# Fitting a minibinder to a YceI-like protein

This site posed a mixed chemical problem: an exposed sheet that interleaved hydrophobic and charged side chains, bordered by loops offering leucines and backbone hydrogen-bonding groups. The target was a lipid/polyisoprenoid-binding YceI-like domain-containing protein from candidate-phylum bacteria, and the binder a helical protein of 68 residues. All structures and outcomes were computed, not measured, and real binding may differ.

Target sequence: MAWTLALRCLAIACLSASPALAETPRWVTVSSRCFVSVDVDFAPGAFSGLGREVSGEFQANPRNLSDGVSGQLTVRVASLSTGLDGRDKEMMKALAAERYPTMAFVIQAVSVSFPSVSEHSDVLLTIQGRLTIAGVDRVKRFSGRVRWKDHRLWVRGETRFKMTDFGIKPPTYLLLSVKDEVGVGFDLLLDPKDGSLQAPPPRPAPVSPTRPPEPGPDLP

Starting binder: PSEIQKRYNKYQRRNFAQNLRHAAFLLRRTIEALKNGELKEALKIFKMYLKLAKKSEKFFKQIIRDEQ

This is the structural model for those sequences.
Amino acid sequence: MAWTLALRCLAIACLSASPALAETPRWVTVSSRCFVSVDVDFAPGAFSGLGREVSGEFQANPRNLSDGVSGQLTVRVASLSTGLDGRDKEMMKALAAERYPTMAFVIQAVSVSFPSVSEHSDVLLTIQGRLTIAGVDRVKRFSGRVRWKDHRLWVRGETRFKMTDFGIKPPTYLLLSVKDEVGVGFDLLLDPKDGSLQAPPPRPAPVSPTRPPEPGPDLP
Amino acid sequence: PSEIQKRYNKYQRRNFAQNLRHAAFLLRRTIEALKNGELKEALKIFKMYLKLAKKSEKFFKQIIRDEQ
């Protein structure tokens, strides 16, 4: 009598686990179709270091992102370019690029605004993971978005942090010093790794923007 | 061009615009040094401006080629 109810409670608790990551589709960065950005502030404005040698592999189910997302991204530090050789050299010194030639991000957790990826609108992501820069690991959160683009996943995201969190001293170039806070972003196009195609799901149709109707003209 | 390439190109143009802002800063500092009678310092800063301008022209030519 009582132990039968206890077994039902135990069965409910056991059903909370999901091994879905073992069968989750795999995705890889499309060569030459990805970049990362490091946005650097200084008076009177900002510039970006852009890196195109980006490699990543991910597991995600676009039909239900809540099944779990995992993976990692690496960037060759020497591929970062600001468009000025001297500024690039200062950046390489600040990142200790000879000793630490790659930056890496390993996903720990992802939360989503909607469980399925759409072709017509972005799903918003919060991506937490371990970011490694200049040999230093820090947990960082990116605000991101994803949608379908021609049977590929188009993912971009960004965060801000202090370069001194990674032991990096803000450099000086041609009388201007950069600020400690930097923006870091990525813009990735992902192919299915095993050649499997995933049809984009239809977008849910809640989209007629609902404005309260103006009150009808009740004129006497 | 692809949507990602268009976004990359936008960052590149922003970088060139920032190079121009940096060049303007160096010119203002050159003029300030001249007003203060600091002729060696003015020349040093002006040479920084010339270097930045020359490298920025090269970068802009690359942007033009990349977007064609």
């Amino acid at each position: 009598m009582a132990w039968t109810l206890a077994l039902r409670c135990l069965a409910i608790a056991c059903l909370s686990a999901s091994p879905a990551l073992a069968e989750t589709p795999r995705w890889v960065t499309v060569s030459s179709r990805c970049f990362v950005s490091v946005d650097v502030d200084f008076a009177p404005g900002a510039f970006s270091g852009l890196g195109r040698e980006v490699s990543g592999e991910f597991q995600a189910n676009p039909r239900n992102l809540s099944d779990g997302v995992s993976g990692q991204l690496t960037v060759r530090v020497a591929s970062l370019s600001t468009g000025l050789d001297g500024r690039d050299k200062e950046m390489m010194k600040a990142l200790a690029a000879e000793r630490y030639p790659t930056m890496a991000f390993v996903i720990q957790a992802v939360s989503v605004s909607f469980p399925s990826v759409s072709e017509h609108s972005d799903v918003l992501l919060t991506i937490q993971g371990r970011l490694t820069i200049a040999g230093v690991d820090r947990v960082k959160r990116f605000s991101g978005r994803v949608r379908w683009k021609d049977h590929r996943l188009w993912v971009r995201g960004e965060t801000r942090f202090k370069m001194t969190d990674f032991g990096i001293k803000p450099p000086t170039y041609l009388l201007l010093s950069v600020k400690d806070e930097v923006g870091v972003g990525f813009d990735l196009l992902l192919d299915p790794k095993d050649g499997s195609l995933q049809a984009p799901p239809p977008r849910p149709a809640p989209v007629s923007p609902t404005r309260p109707p103006e009150p009808g003209p009740d004129l006497p | 061009p692809s949507e990602i390439q268009k976004r990359y190109n936008k960052y590149q143009r922003r970088n060139f615009a920032q190079n121009l802002r940096h060049a303007a800063f160096l010119l203002r500092r050159t003029i300030e040094a001249l007003k203060n009678g600091e002729l060696k310092e003015a020349l040093k800063i002006f040479k920084m401006y010339l270097k930045l301008a020359k490298k920025s022209e090269k970068f802009f030519k690359q942007i033009i080629r990349d977007e064609q």

Mutations were made in the best binder so far, called the baseline, and carried forward only when favored.

## 1. M48→W

M48, in the binder's second helix, rested against target loop residues L174 and L175. The calculation disfavored tryptophan. It kept only the L175 contact, suggesting that the rigid ring fitted the leucine pair less well than flexible methionine.

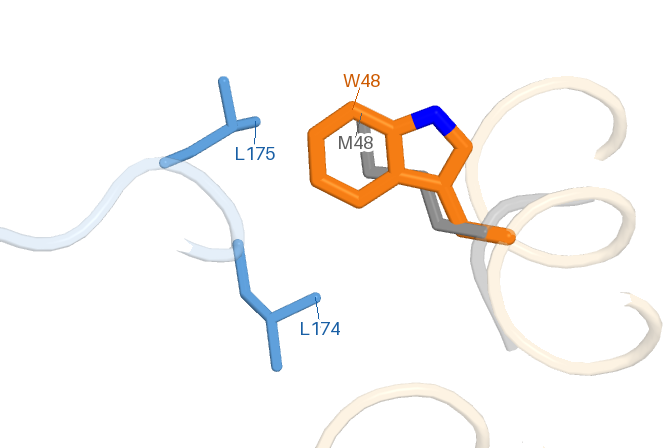
M48→W beside target L174 and L175, with the old side chain gray, the new one orange and target residues blue. Dashes in these pictures mark polar contacts in a single prediction; the discussion ignores those that don't recur across predictions.

## 2. Y8→R, Y11→K, A53→T, K55→E

Both first-helix tyrosines lay on target F35 and L50. In the second helix, A53 had no steady contact and K55 grazed target L84 and D85.

The calculation was indifferent, so the baseline stayed. K11 formed a salt bridge with target D39, and E55 hydrogen-bonded to the backbone of target D85 and G86. Repulsion may have offset these gains, since R8 sat near target R52 and E55 near target D85.

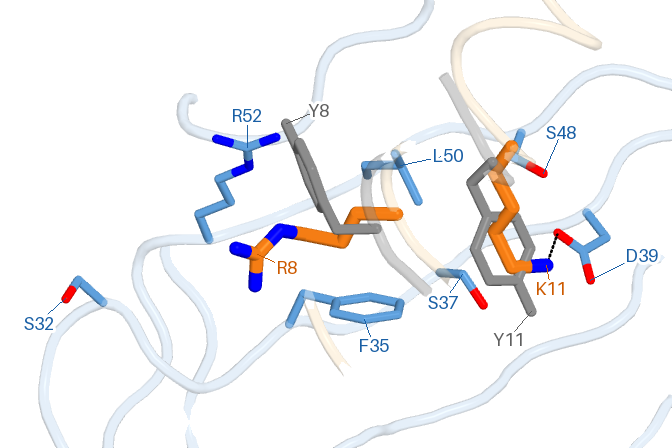
Y11→K and Y8→R with target F35, D39, L50 and R52.

## 3. S2→D

S2, in the binder's N-terminal loop, only brushed target R33. Aspartate was favored by the calculation and entered the baseline. It formed a salt bridge with that arginine, the likely source of the gain.

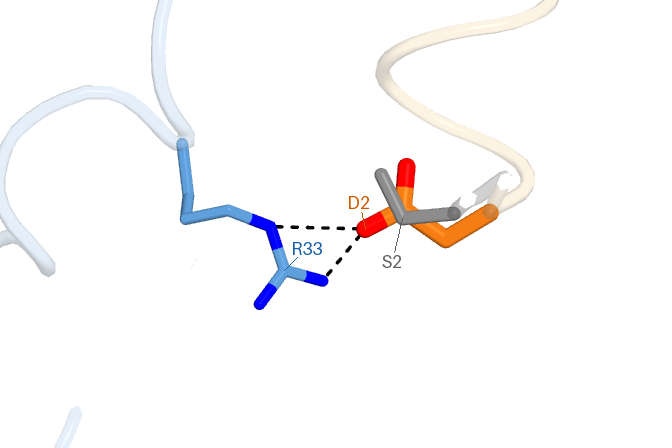
S2→D beside target R33.

## 4. D2→Q, R7→H, A17→M, Q18→F

D2 paired with target R33, and first-helix R7 with target D187. A17 had no steady partner, while Q18 hydrogen-bonded to the backbone of target A46.

This design was disfavored. Both salt bridges and the hydrogen bond disappeared, although F18 still lay against target F42 and F47. The polar losses probably mattered, but could not be weighed separately.

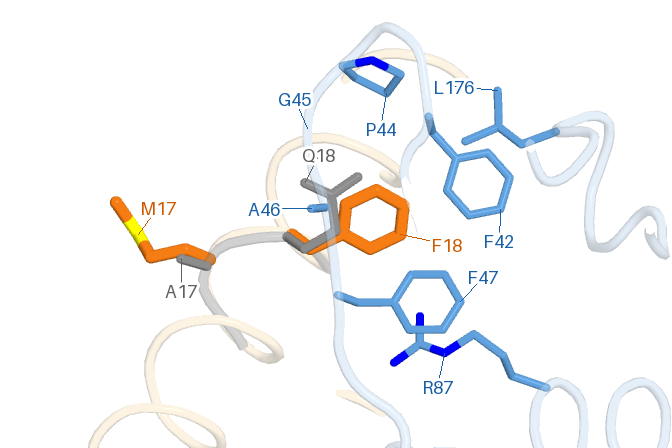
Q18→F and A17→M near target F42, G45, A46 and F47.

## 5. D2→G

Here only the aspartate paired with target R33 was replaced. The calculation disfavored glycine, which made no lasting contact. Its missing charge seemed the simplest explanation, as with the original serine.

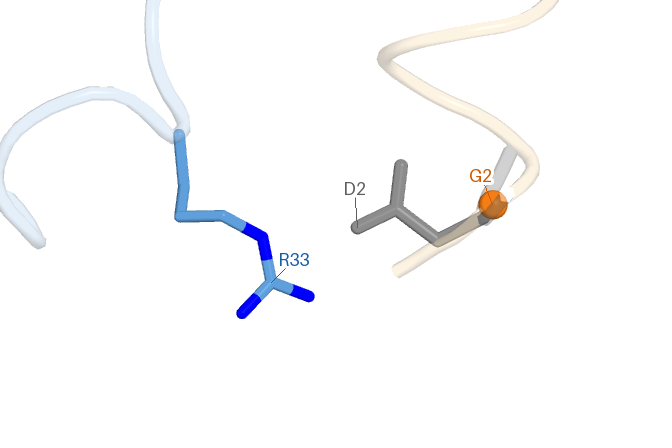
D2→G beside target R33.

## 6. I4→M

Early in the first helix, I4 nestled among target sheet residues F35, W154, D187 and L189. Methionine was disfavored. It reached target R33 but left W154 and L189, so branched isoleucine apparently suited this patch better.

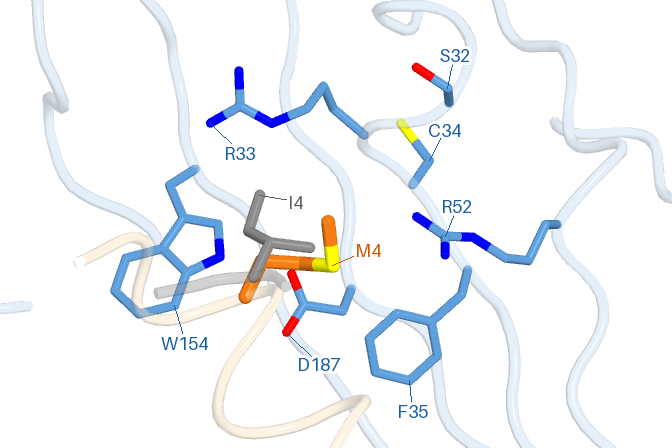
I4→M among target R33, F35, W154 and D187.

## 7. R14→K

First-helix R14 had no steady target contact in this baseline. The calculation disfavored lysine. It skimmed target A46, whose backbone lost its hydrogen bond to binder Q18, hinting at an indirect cost.

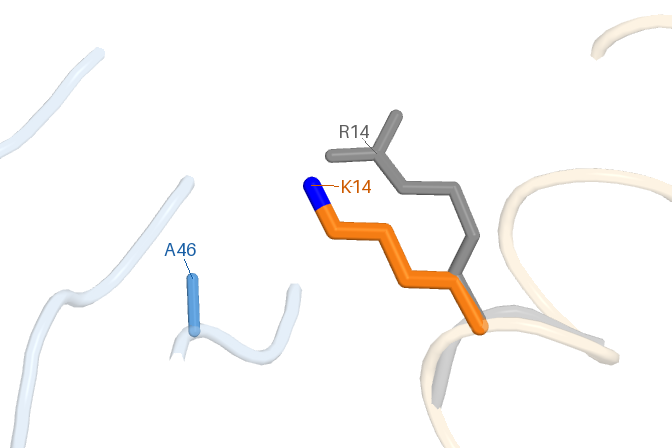
R14→K near target A46.

## 8. F59→L

Second-helix F59 lay against target loop residue G83. The mutation was disfavored, and leucine only grazed target T82 and G83. A broad ring may have covered the exposed glycine backbone better.

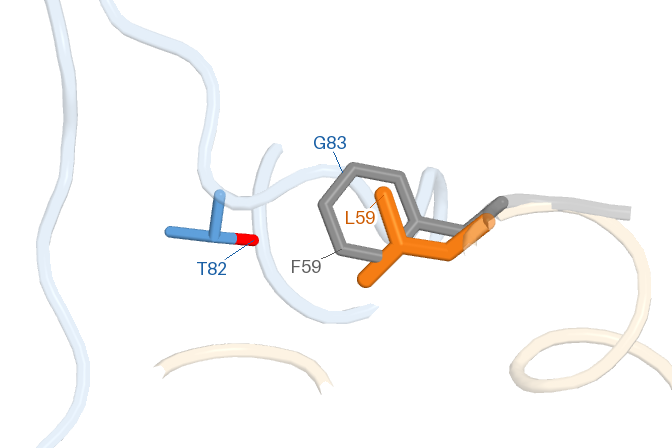
F59→L beside target T82 and G83.

## 9. R29→D

R29, late in the first helix, made glancing contact with target L175. Reversing its charge was disfavored by the calculation. D29 found no partner, while binder F25 and L26 lost target L175 and L174, respectively, suggesting disturbed packing nearby.

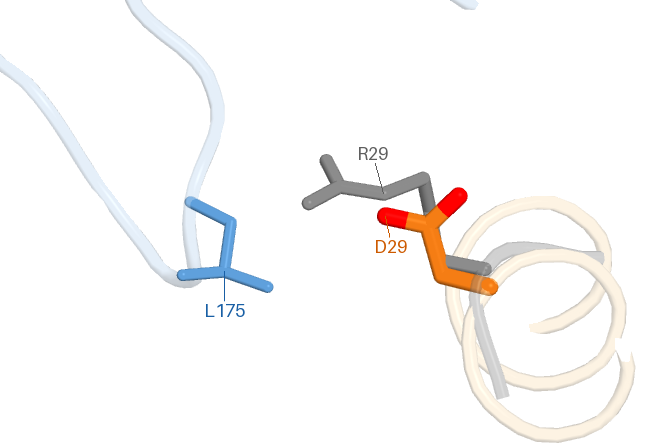
R29→D near target L175.

## 10. Y11→R, L50→I, K55→E, K58→F

Y11 covered target F35, S37, S48 and L50. In the binder's second helix, K55 brushed target L84 and D85, while binder L50 and K58 lacked steady contacts.

The calculation favored this design, and all four mutations joined the baseline. R11 formed a salt bridge with target D39 and a hydrogen bond with S37, while E55 bonded to the backbone of target D85 and G86. I50 and F58 remained unengaged. In this new baseline, binder R14 also reached target D39 and S48. The polar network plausibly helped, though no single mutation could be credited.

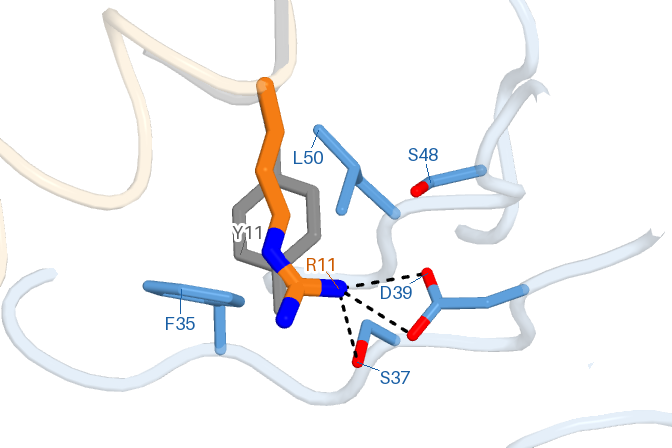
Y11→R with target F35, S37, D39, S48 and L50.

## 11. R11→M, R14→K, R29→P, E55→M

R11 and R14 shared target D39, R29 skimmed target L175, and E55 held the backbone of target D85 and G86.

The combination was strongly disfavored. M11 lay on target F35 and L50, but both salt bridges and the hydrogen bonds from position 55 were gone. Proline, which lacks a backbone NH, may also have strained the first helix.

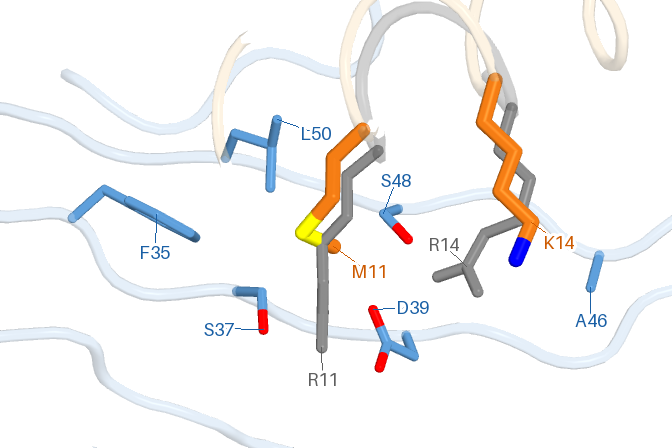
R11→M and R14→K near target F35, S37, D39 and S48.

## 12. I31→Q

First-helix I31 had no steady contact with the target. Glutamine was disfavored and made none either. Binder D2 lost target W154 and I4 lost target L188, but these distant changes offered no clear explanation.

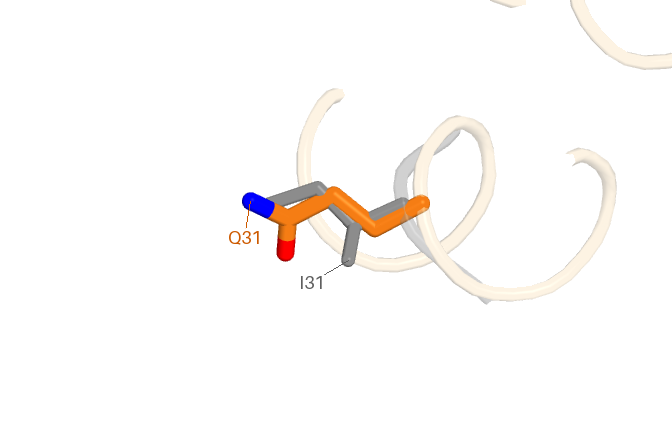
I31→Q, with no target residue close enough to draw.

## 13. R7→Y, R14→Y, L52→I, S56→W

R7 and R14 formed salt bridges with target D187 and D39, respectively. Second-helix L52 rested on target L84, which S56 touched lightly.

The calculation strongly disfavored the set. The binder shifted, and its new tyrosines met P217 and L219 in the target's tail, while I52 kept target L84. Losing both charge pairs was a plausible cause, though not an isolated one.

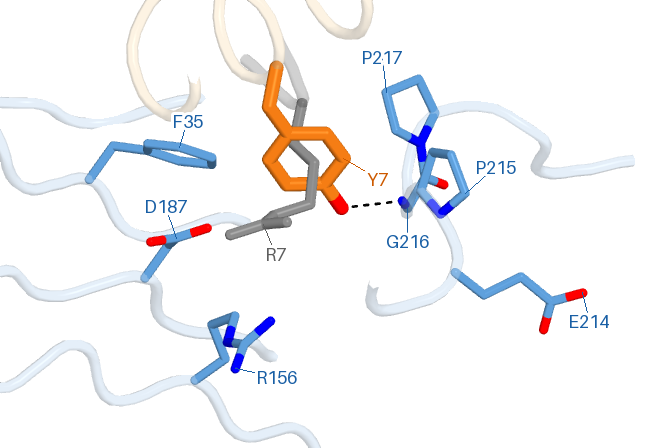
R7→Y with target F35, R156, D187 and P217.

## 14. I4→N, N15→L, R21→L, F25→I

Along the first helix, I4 occupied the patch around target W154, and N15 bonded to the backbone of target S48 and T82. R21 grazed target P44, and F25 covered target L175 and L176.

This design was heavily disfavored. N4 gained hydrogen bonds but lost target W154, L188 and L189. L15 could not replace asparagine's bonds, and I25 lost target L175. Swapping polar and hydrophobic roles probably mismatched the surface.

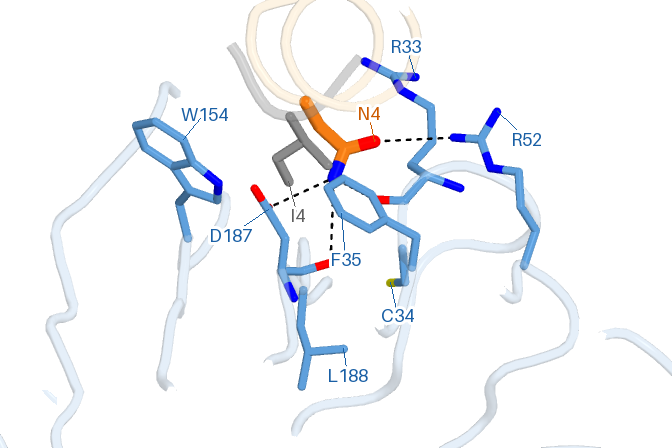
I4→N among target R33, F35, R52, W154 and D187.

## 15. N19→S

Midway along the first helix, N19 touched target L84 and hydrogen-bonded to target R87. Serine was neither favored nor disfavored, and was not kept. It preserved the L84 contact, while binder Q18 picked up a bond to R87, perhaps compensating.

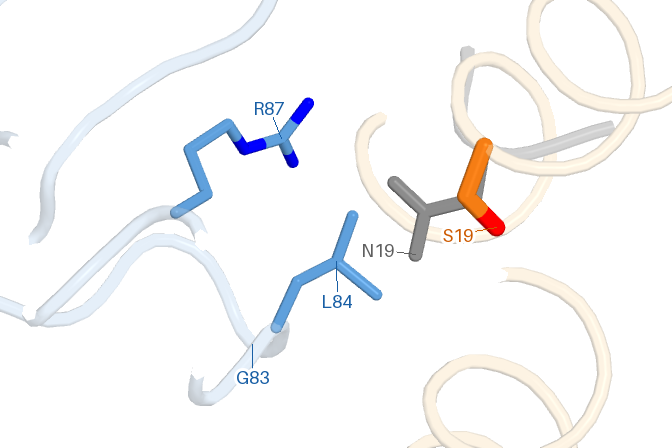
N19→S near target G83, L84 and R87.

## 16. I4→V, Q12→F, M48→R, F59→D

I4 reached across the sheet to target L188 and L189, and Q12 touched target L50. M48 lay on target L174 and L175, and F59 on target G83.

The calculation disfavored these mutations by a wide margin. V4 lost both its leucine contacts. The others kept their partners, but R48 and D59 now placed charges against uncharged surfaces, possibly at a cost in lost hydration.

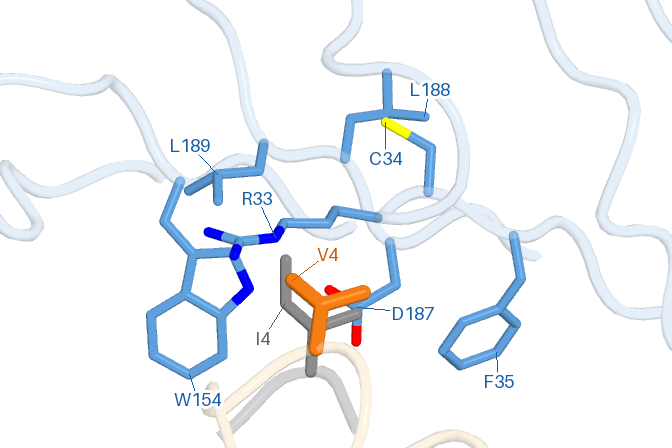
I4→V among target F35, W154, D187, L188 and L189.

## The resulting binder

Design 10 was the best overall and was strongly favored over the start, with a confidently predicted interface. It carried S2→D, Y11→R, L50→I, K55→E and K58→F.

Final sequence: PDEIQKRYNKRQRRNFAQNLRHAAFLLRRTIEALKNGELKEALKIFKMYIKLAKESEFFFKQIIRDEQ

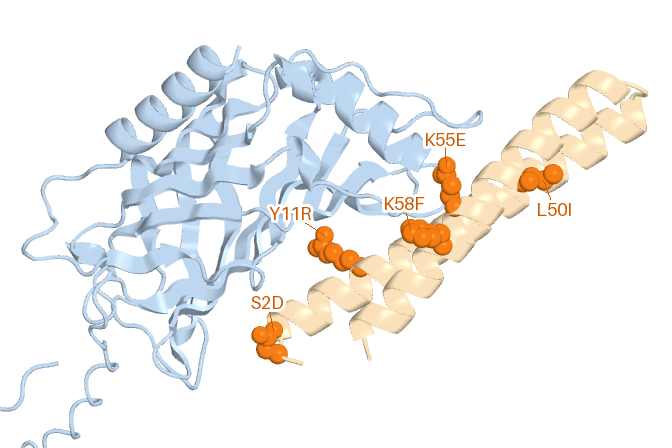
The final complex, with the target pale blue, the binder pale orange and side chains that differ from the start as orange spheres.

## What the target wanted

The predictions favored complementary charges along the sheet and its rim: binder D2 against target R33, R7 against target D187, and R11 and R14 around target D39. Of these pairs, only the first was isolated by single mutations. Favored designs also kept polar side chains facing target backbone at binder N15 and Q18, and the best added E55. Position 19 tolerated serine.

At hydrophobic contacts, the predictions favored particular shapes: isoleucine at binder position 4 against target F35 and W154, methionine at 48 against target L174 and L175, and phenylalanine at 59 over target G83. Binder H22, F25 and L26 completed the cover of the target's leucine loop.

The changes to avoid, by the calculation, were those that stripped salt bridges or reshaped these hydrophobic contacts and, less certainly, those that made them polar or charged. Even binder R29 and I31, with little or no target contact, were preferred to the replacements tried.